Scientist: The target is a DUF2147 domain-containing protein from Terriglobus: MKYWIACAVLIAAPLAARAASPANAAGIWSTTGEVSGVSVVETCTFTQDADAKIAGSCLVDGKAYPTTGTVKEETVTWQHGGNYQGTDFIITYTGKLGTDGAITGTMGVDPFNVDGSFTSKKAAK

The starting design is an 87-residue minibinder: SEEEQLERDTKELEKIIKELKELSEKVKGNEKAKVKLFKKYARIIIERFPINSKVVKALIKVAKKELGEKNAKDFMKHFYHIYMTQP

Structure prediction before any mutation:
Amino acid sequence: MKYWIACAVLIAAPLAARAASPANAAGIWSTTGEVSGVSVVETCTFTQDADAKIAGSCLVDGKAYPTTGTVKEETVTWQHGGNYQGTDFIITYTGKLGTDGAITGTMGVDPFNVDGSFTSKKAAK
Amino acid sequence: SEEEQLERDTKELEKIIKELKELSEKVKGNEKAKVKLFKKYARIIIERFPINSKVVKALIKVAKKELGEKNAKDFMKHFYHIYMTQP
Repeated sequence: MKYWIACAVLIAAPLAARAASPANAAGIWSTTGEVSGVSVVETCTFTQDADAKIAGSCLVDGKAYPTTGTVKEETVTWQHGGNYQGTDFIITYTGKLGTDGAITGTMGVDPFNVDGSFTSKKAAK
Repeated sequence: SEEEQLERDTKELEKIIKELKELSEKVKGNEKAKVKLFKKYARIIIERFPINSKVVKALIKVAKKELGEKNAKDFMKHFYHIYMTQP
């Protein structure tokens, strides 16, 4: 009697396909990026709740900006406001958490409708 | 007052956008010349007006209509770079 059929049926139960969990983005993240030749450097402190929602703040040039976001599987999305010389804008980050622990992806700046790229690395405690 | 200054700035911006559209028509068929023209006017606008979200949205709308999606993105990259790097 071969046991592989019973193991295959048990292993074929696709709980792993159904149970893809959100990545854990909680912590302190150092982000570097660029939009159209303009550097973005920030440090974000995130919490992540049971619904995979991100909350916290990002420190940019000494100013703290309230930050919110979400996590779906390995995709981490967050956004915060900013102001430059009287123009309010919103930066939205969409990245993927890699096995190396870094988040890499794209950012968009509204209302300018411009895009850039970034890398976030978890800060040492 | 700040309201009176904003109103004057809005009217002057509308004139500059009208000029830009008229000049864009004179170079119809030359996409590189159109983009260069828009980039020249980005500097004029940034140097002369306090920029706000309404100005930016107006510029995007005009750029998309006159240049198409791809060239409008190129224009806005230029505008953003100049605006965010000025002293």

How does it sit?

Colleague: Every structure and outcome here is computed, with no binding measurements involved. The binder's fourth helix lies across a largely hydrophobic surface that includes target Val38, Tyr84 and Phe112. Its third helix meets target Pro111 and Phe112, and its loops add hydrogen bonds. Each trial alters the best design so far, the reference, and is compared with it.

Scientist: Binder Ile51 hydrogen-bonds through its backbone to target Thr87, while His81 bonds to the backbone of target Ser36 and rests on Gly37. What about Ile51→Met with His81→Lys?

Colleague: Predicted binding is about the same, so the reference stays. Met51 keeps the backbone bond, which needs no particular side chain. Lys81 only grazes the target, suggesting histidine's bond is dispensable.

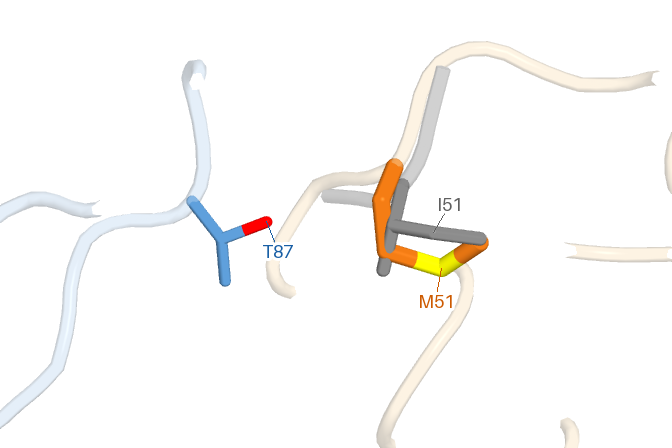
Ile51→Met beside target Thr87, with the old side chain gray, the new one orange and target residues blue. Throughout, dashed lines are the polar contacts of just the one model drawn; a bond that most other predictions lack is treated as absent in the text.

Scientist: Binder Met84 nestles against target Val38, Tyr84 and Phe89, and its backbone bonds to that tyrosine. How does Met84→Phe fare?

Colleague: It is predicted to bind far worse. No reliable pose emerges, but a rigid ring may not fit where flexible methionine does.

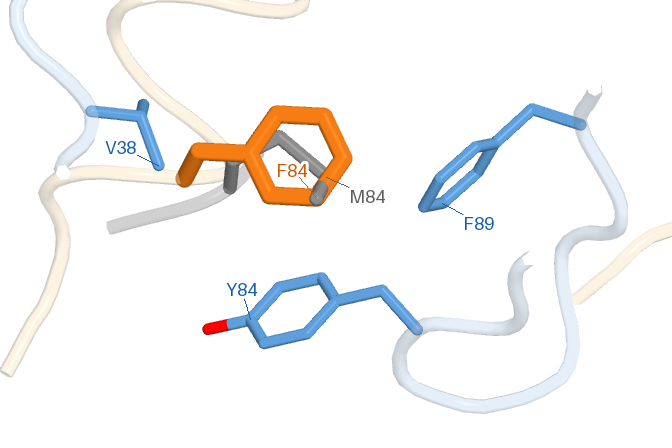
Met84→Phe with target Val38, Tyr84 and Phe89.

Scientist: Binder Met76 leans on target Phe112, and Lys77 brushes target Ser36 and Val114. And Met76→Ile with Lys77→Ser?

Colleague: The predicted effect is strongly negative, and the binder's placement becomes uncertain. Branched isoleucine may disturb packing around target Phe112, though either substitution could be responsible.

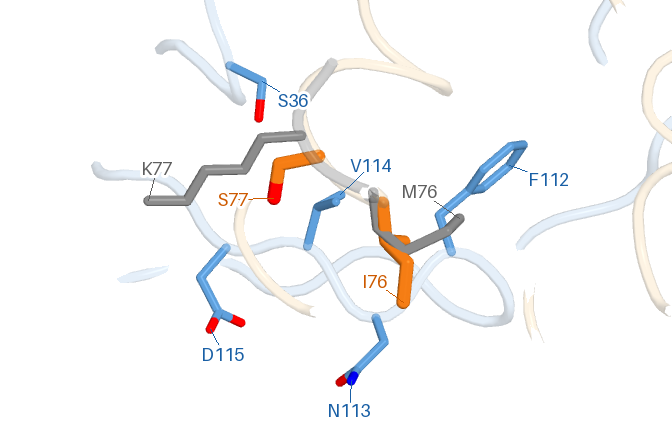
Met76→Ile and Lys77→Ser laid onto the reference pose, with target Ser36, Phe112 and Val114.

Scientist: What does His81→Thr do alone, where histidine meets target Ser36 and Gly37?

Colleague: The design is less likely to bind, by the model. Threonine keeps the bond to target Ser36 and touches Val38 instead of Gly37, while binder Gln86 loses its bond to target Gln85. That loss may contribute.

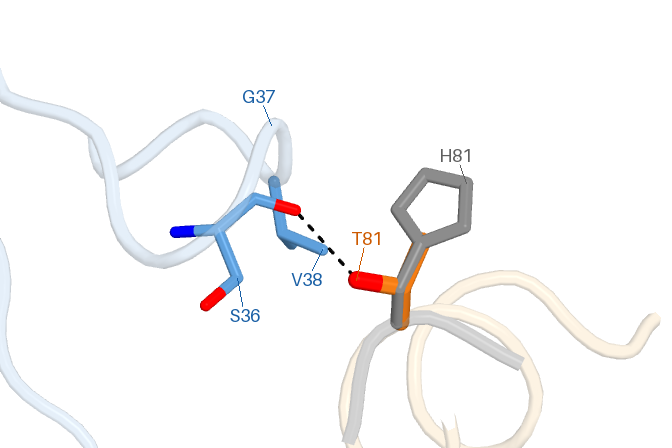
His81→Thr with target Ser36, Gly37 and Val38.

Scientist: Binder Thr85 skims target Val38 and Tyr84, and binder Gln86 hydrogen-bonds to target Tyr84 and Gln85. What of Thr85→Trp with Gln86→Leu?

Colleague: Predicted binding is much worse, with no dependable pose. Leucine cannot make glutamine's side-chain bond, and tryptophan adds bulk; either might be the cause.

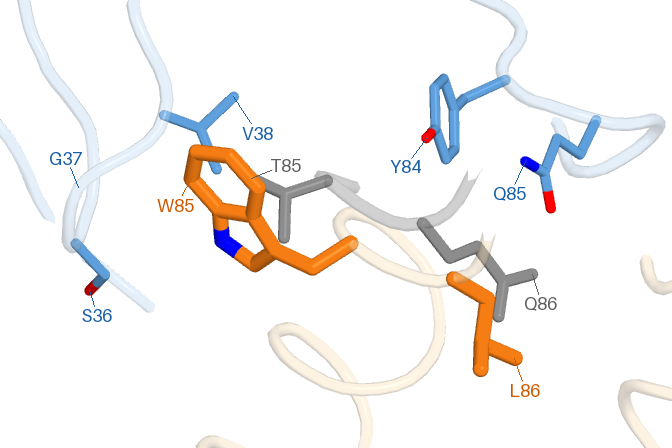
Thr85→Trp and Gln86→Leu with target Val38, Tyr84 and Gln85.

Scientist: Binder Ile60 sits against target Phe112. What follows from Ile60→Val?

Colleague: The predicted effect is positive, and this becomes the reference. Valine contacts both target Phe112 and Asn113. Binder Asn52 gains a backbone bond to target Thr87, while Ser53 loses its bond to target Asp88. The smaller side chain may let the helix settle more comfortably.

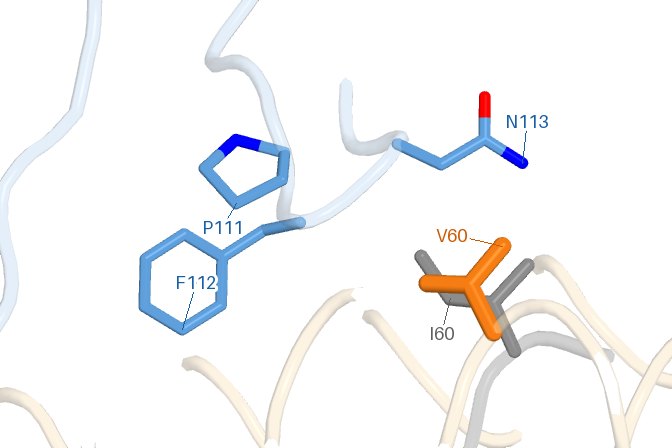
Ile60→Val with target Pro111, Phe112 and Asn113.

Scientist: Binder Ser24, in the first helix, and Phe49, in a loop, make no lasting target contact. What about Ser24→Val with Phe49→Ile?

Colleague: The pair is predicted to bind better, and both carry forward. Neither new residue engages the target, although binder Ser53 regains its bond to target Asp88. An effect through the binder's own fold is possible, but the contacts don't establish it.

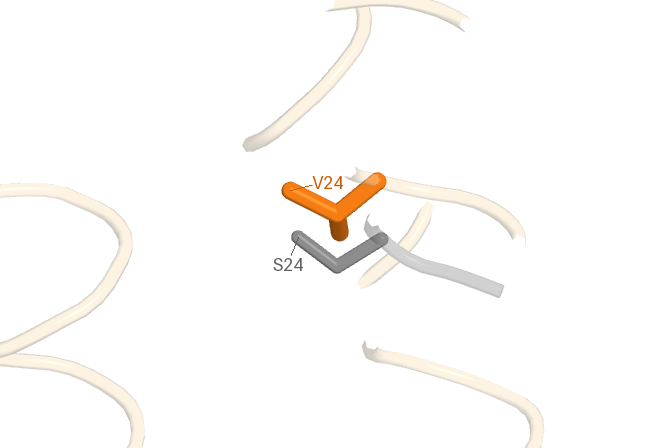
Ser24→Val, with no target residue near enough to draw.

Scientist: Binder Lys77 now rests on target Ser36. Tyr83 lies against target Tyr84, Thr87 and Phe112, hydrogen-bonding to Thr87 and the Tyr84 backbone. How does Lys77→Arg with Tyr83→Trp fare?

Colleague: By the model, it is less likely to bind. Both residues keep their packing, but tryptophan lacks tyrosine's hydroxyl and loses those bonds, a plausible cause. Binder Ser53 also lets go of target Asp88, and Met84 of target Phe89.

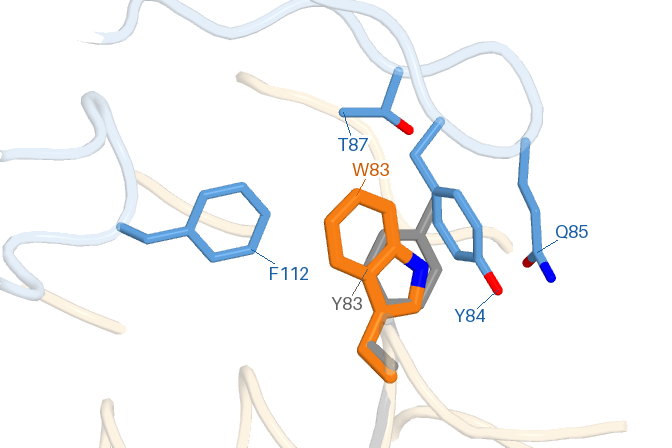
Tyr83→Trp with target Tyr84, Gln85, Thr87 and Phe112.

Scientist: Suppose Tyr83→Trp comes instead with Lys57→Val, where the lysine touches target Pro111?

Colleague: The predicted effect is negative. Valine keeps that contact, but the same losses recur. Seeing them in both trials points toward tryptophan, though neither isolates it.

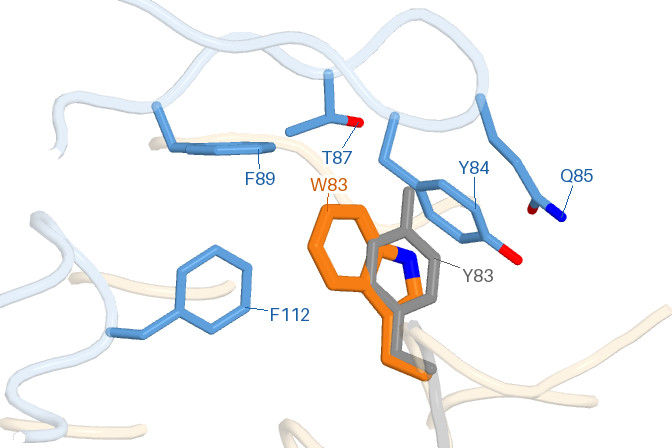
Tyr83→Trp with target Tyr84, Thr87, Phe89 and Phe112.

Scientist: In this reference, binder Asn52 only brushes target Gly86 and Thr87, while Ser53 bonds to the backbone of target Asp88. And Asn52→His with Ser53→Ala?

Colleague: The predicted effect is neutral, so neither is kept. Both new residues touch the target only lightly. Alanine cannot make serine's bond, which therefore seems to matter little.

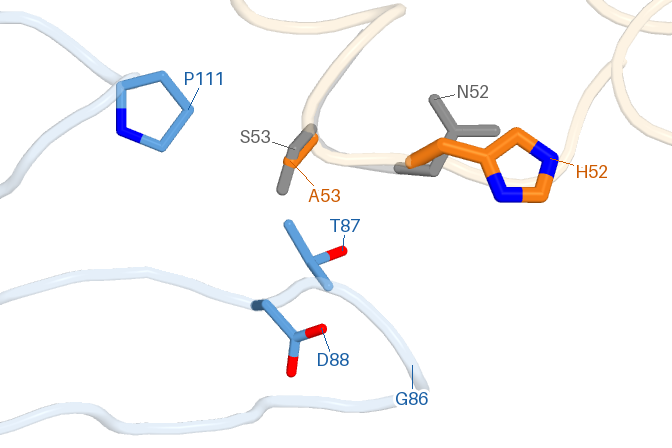
Asn52→His and Ser53→Ala with target Gly86, Thr87, Asp88 and Pro111.

Scientist: Binder Lys64 grazes target Asn113, and Met84 still meets target Val38, Tyr84 and Phe89. What about Lys64→Leu with Met84→Tyr?

Colleague: That variant is predicted to bind worse. Leucine stays peripheral, while the new tyrosine trades target Phe89 for Phe112. Binder Ser53 loses its bond to target Asp88, and Gln86 its backbone bond to target Tyr84. As with phenylalanine, a ring may fit poorly here.

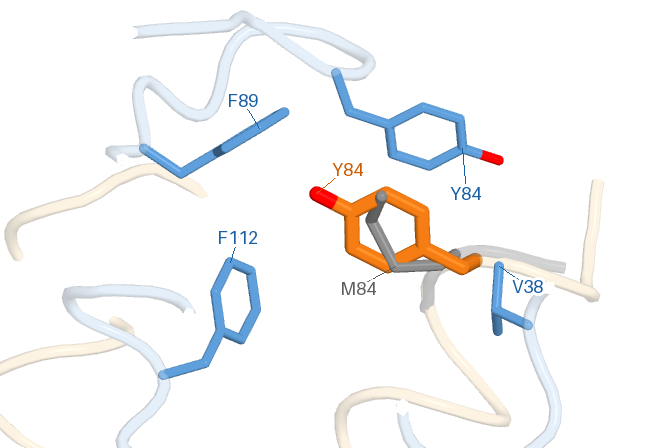
Met84→Tyr with target Val38, Tyr84, Phe89 and Phe112.

Scientist: Binder Tyr80 covers target Val35, Val38, Val109, Phe112 and Val114, and Ile51 has its backbone bond to target Thr87. What do Ile51→Val and Tyr80→Glu do?

Colleague: Their predicted effect is negative. Val51 keeps the bond. Glu80 bonds to target Ser36 and touches Phe112 but leaves the valines. Binder Lys77 and His81 gain contacts with target Val114 and Ser36 respectively, which probably cannot offset swapping a ring for a charge on a hydrophobic patch.

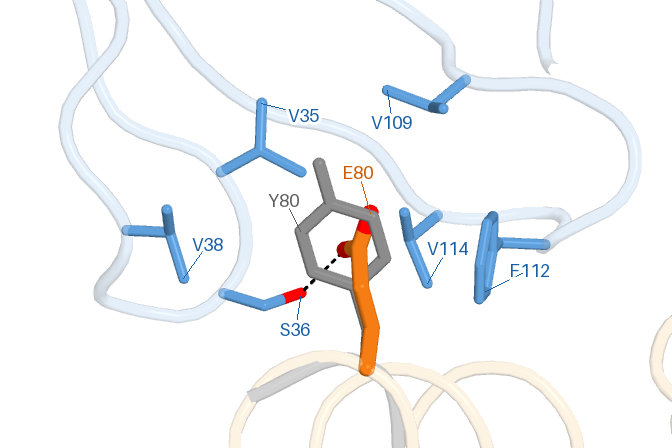
Tyr80→Glu with target Val35, Ser36, Val38, Val109, Phe112 and Val114.

Scientist: Binder Phe38, in the second helix, has no persistent target contact, and Lys57 rests on target Pro111. How about Phe38→Tyr with Lys57→Thr?

Colleague: This is more likely to bind, by the model, and becomes the reference. Tyr38 stays off the interface, Thr57 scarcely reaches target Pro111, and binder Lys73 gains a bond to the backbone of target Asn113. That bond may help, but neither substitution can be credited alone.

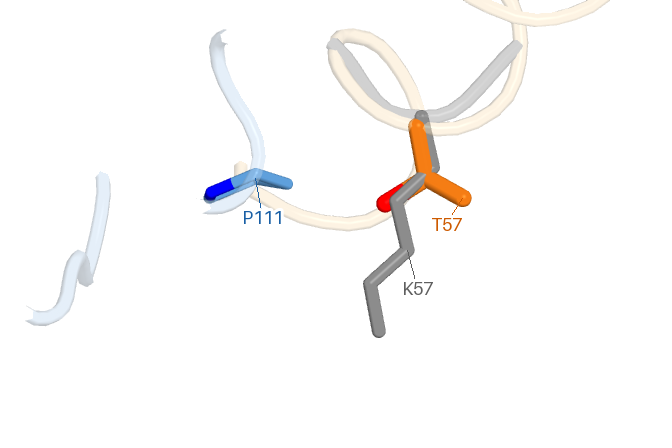
Lys57→Thr with target Pro111.

Scientist: Binder Ser53 now just skims target Thr87, Asp88 and Pro111, while Val56 sits against target Pro111 and Phe112. And Ser53→Ala with Val56→Ile?

Colleague: Predicted binding is essentially unchanged, and the reference stands. The contacts persist, so position 56 apparently accepts an extra carbon.

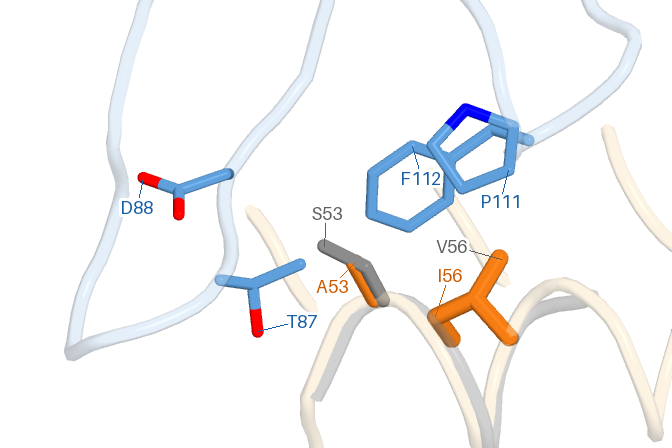
Ser53→Ala and Val56→Ile with target Thr87, Asp88, Pro111 and Phe112.

Scientist: What about Met84→Glu with Thr85→Leu, where methionine lies among target Val38, Tyr84 and Phe89 and threonine makes glancing contact?

Colleague: The design is far less likely to bind, by the model, and has no trustworthy pose. Burying a charge among those side chains is probably costly, though leucine may contribute.

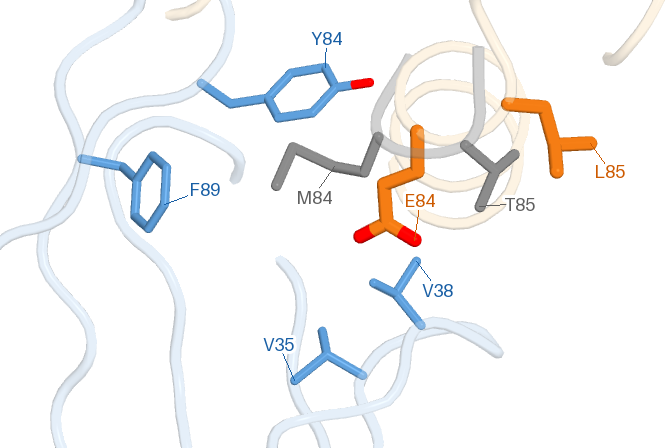
Met84→Glu and Thr85→Leu laid onto the reference pose, with target Val35, Val38, Tyr84 and Phe89.

Scientist: Binder Phe79 leans on target Phe112, and His81 still meets target Ser36 and Gly37. What of Phe79→Trp with His81→Leu?

Colleague: The predicted effect is neutral, and neither is kept. Tryptophan retains target Phe112, while leucine retains target Gly37 without the Ser36 bond, which again looks optional.

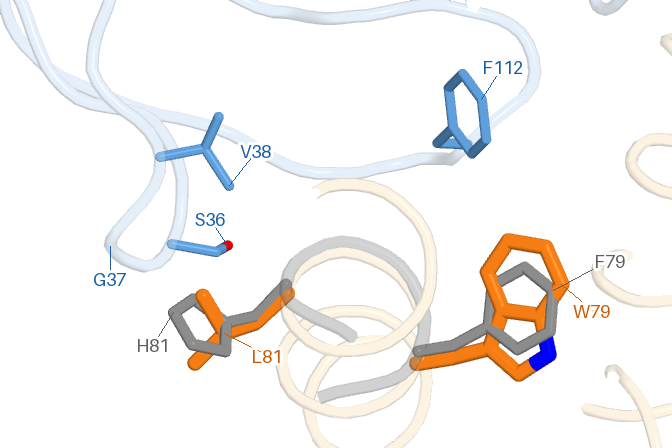
Phe79→Trp and His81→Leu with target Ser36, Gly37, Val38 and Phe112.

Scientist: Which design ranks best overall?

Colleague: The one carrying Ser24→Val, Phe38→Tyr, Phe49→Ile, Lys57→Thr and Ile60→Val. It is predicted to bind far better than the start, with a confidently modelled interface. Its sequence is: SEEEQLERDTKELEKIIKELKELVEKVKGNEKAKVKLYKKYARIIIERIPINSKVVTALVKVAKKELGEKNAKDFMKHFYHIYMTQP

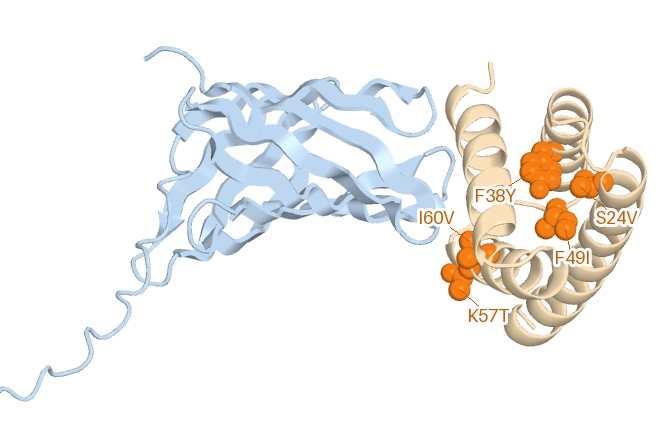
The whole final complex, with the target pale blue, the binder pale orange and side chains that differ from the start as orange spheres.

Scientist: So what does this target want from a binder?

Colleague: The predictions favor hydrophobic packing edged with hydrogen bonds, mainly from the fourth helix. That means an aromatic Tyr80 over the target's valines, Tyr83 with its hydroxyl by target Tyr84 and Thr87, and a flexible, nonpolar Met84 reaching target Phe89. Binder Val56, Val60, Met76 and Phe79 surround target Phe112, with valine preferred to isoleucine at 60. At the edges, binder Gln86 supplies hydrogen bonds and Lys73 forms a salt bridge with target Asp115.

The predictions disfavor phenylalanine at binder position 84 and threonine at 81. Less certainly, because they come in pairs of substitutions, they also argue against glutamate at 80 or 84, tyrosine at 84 and tryptophan at 83.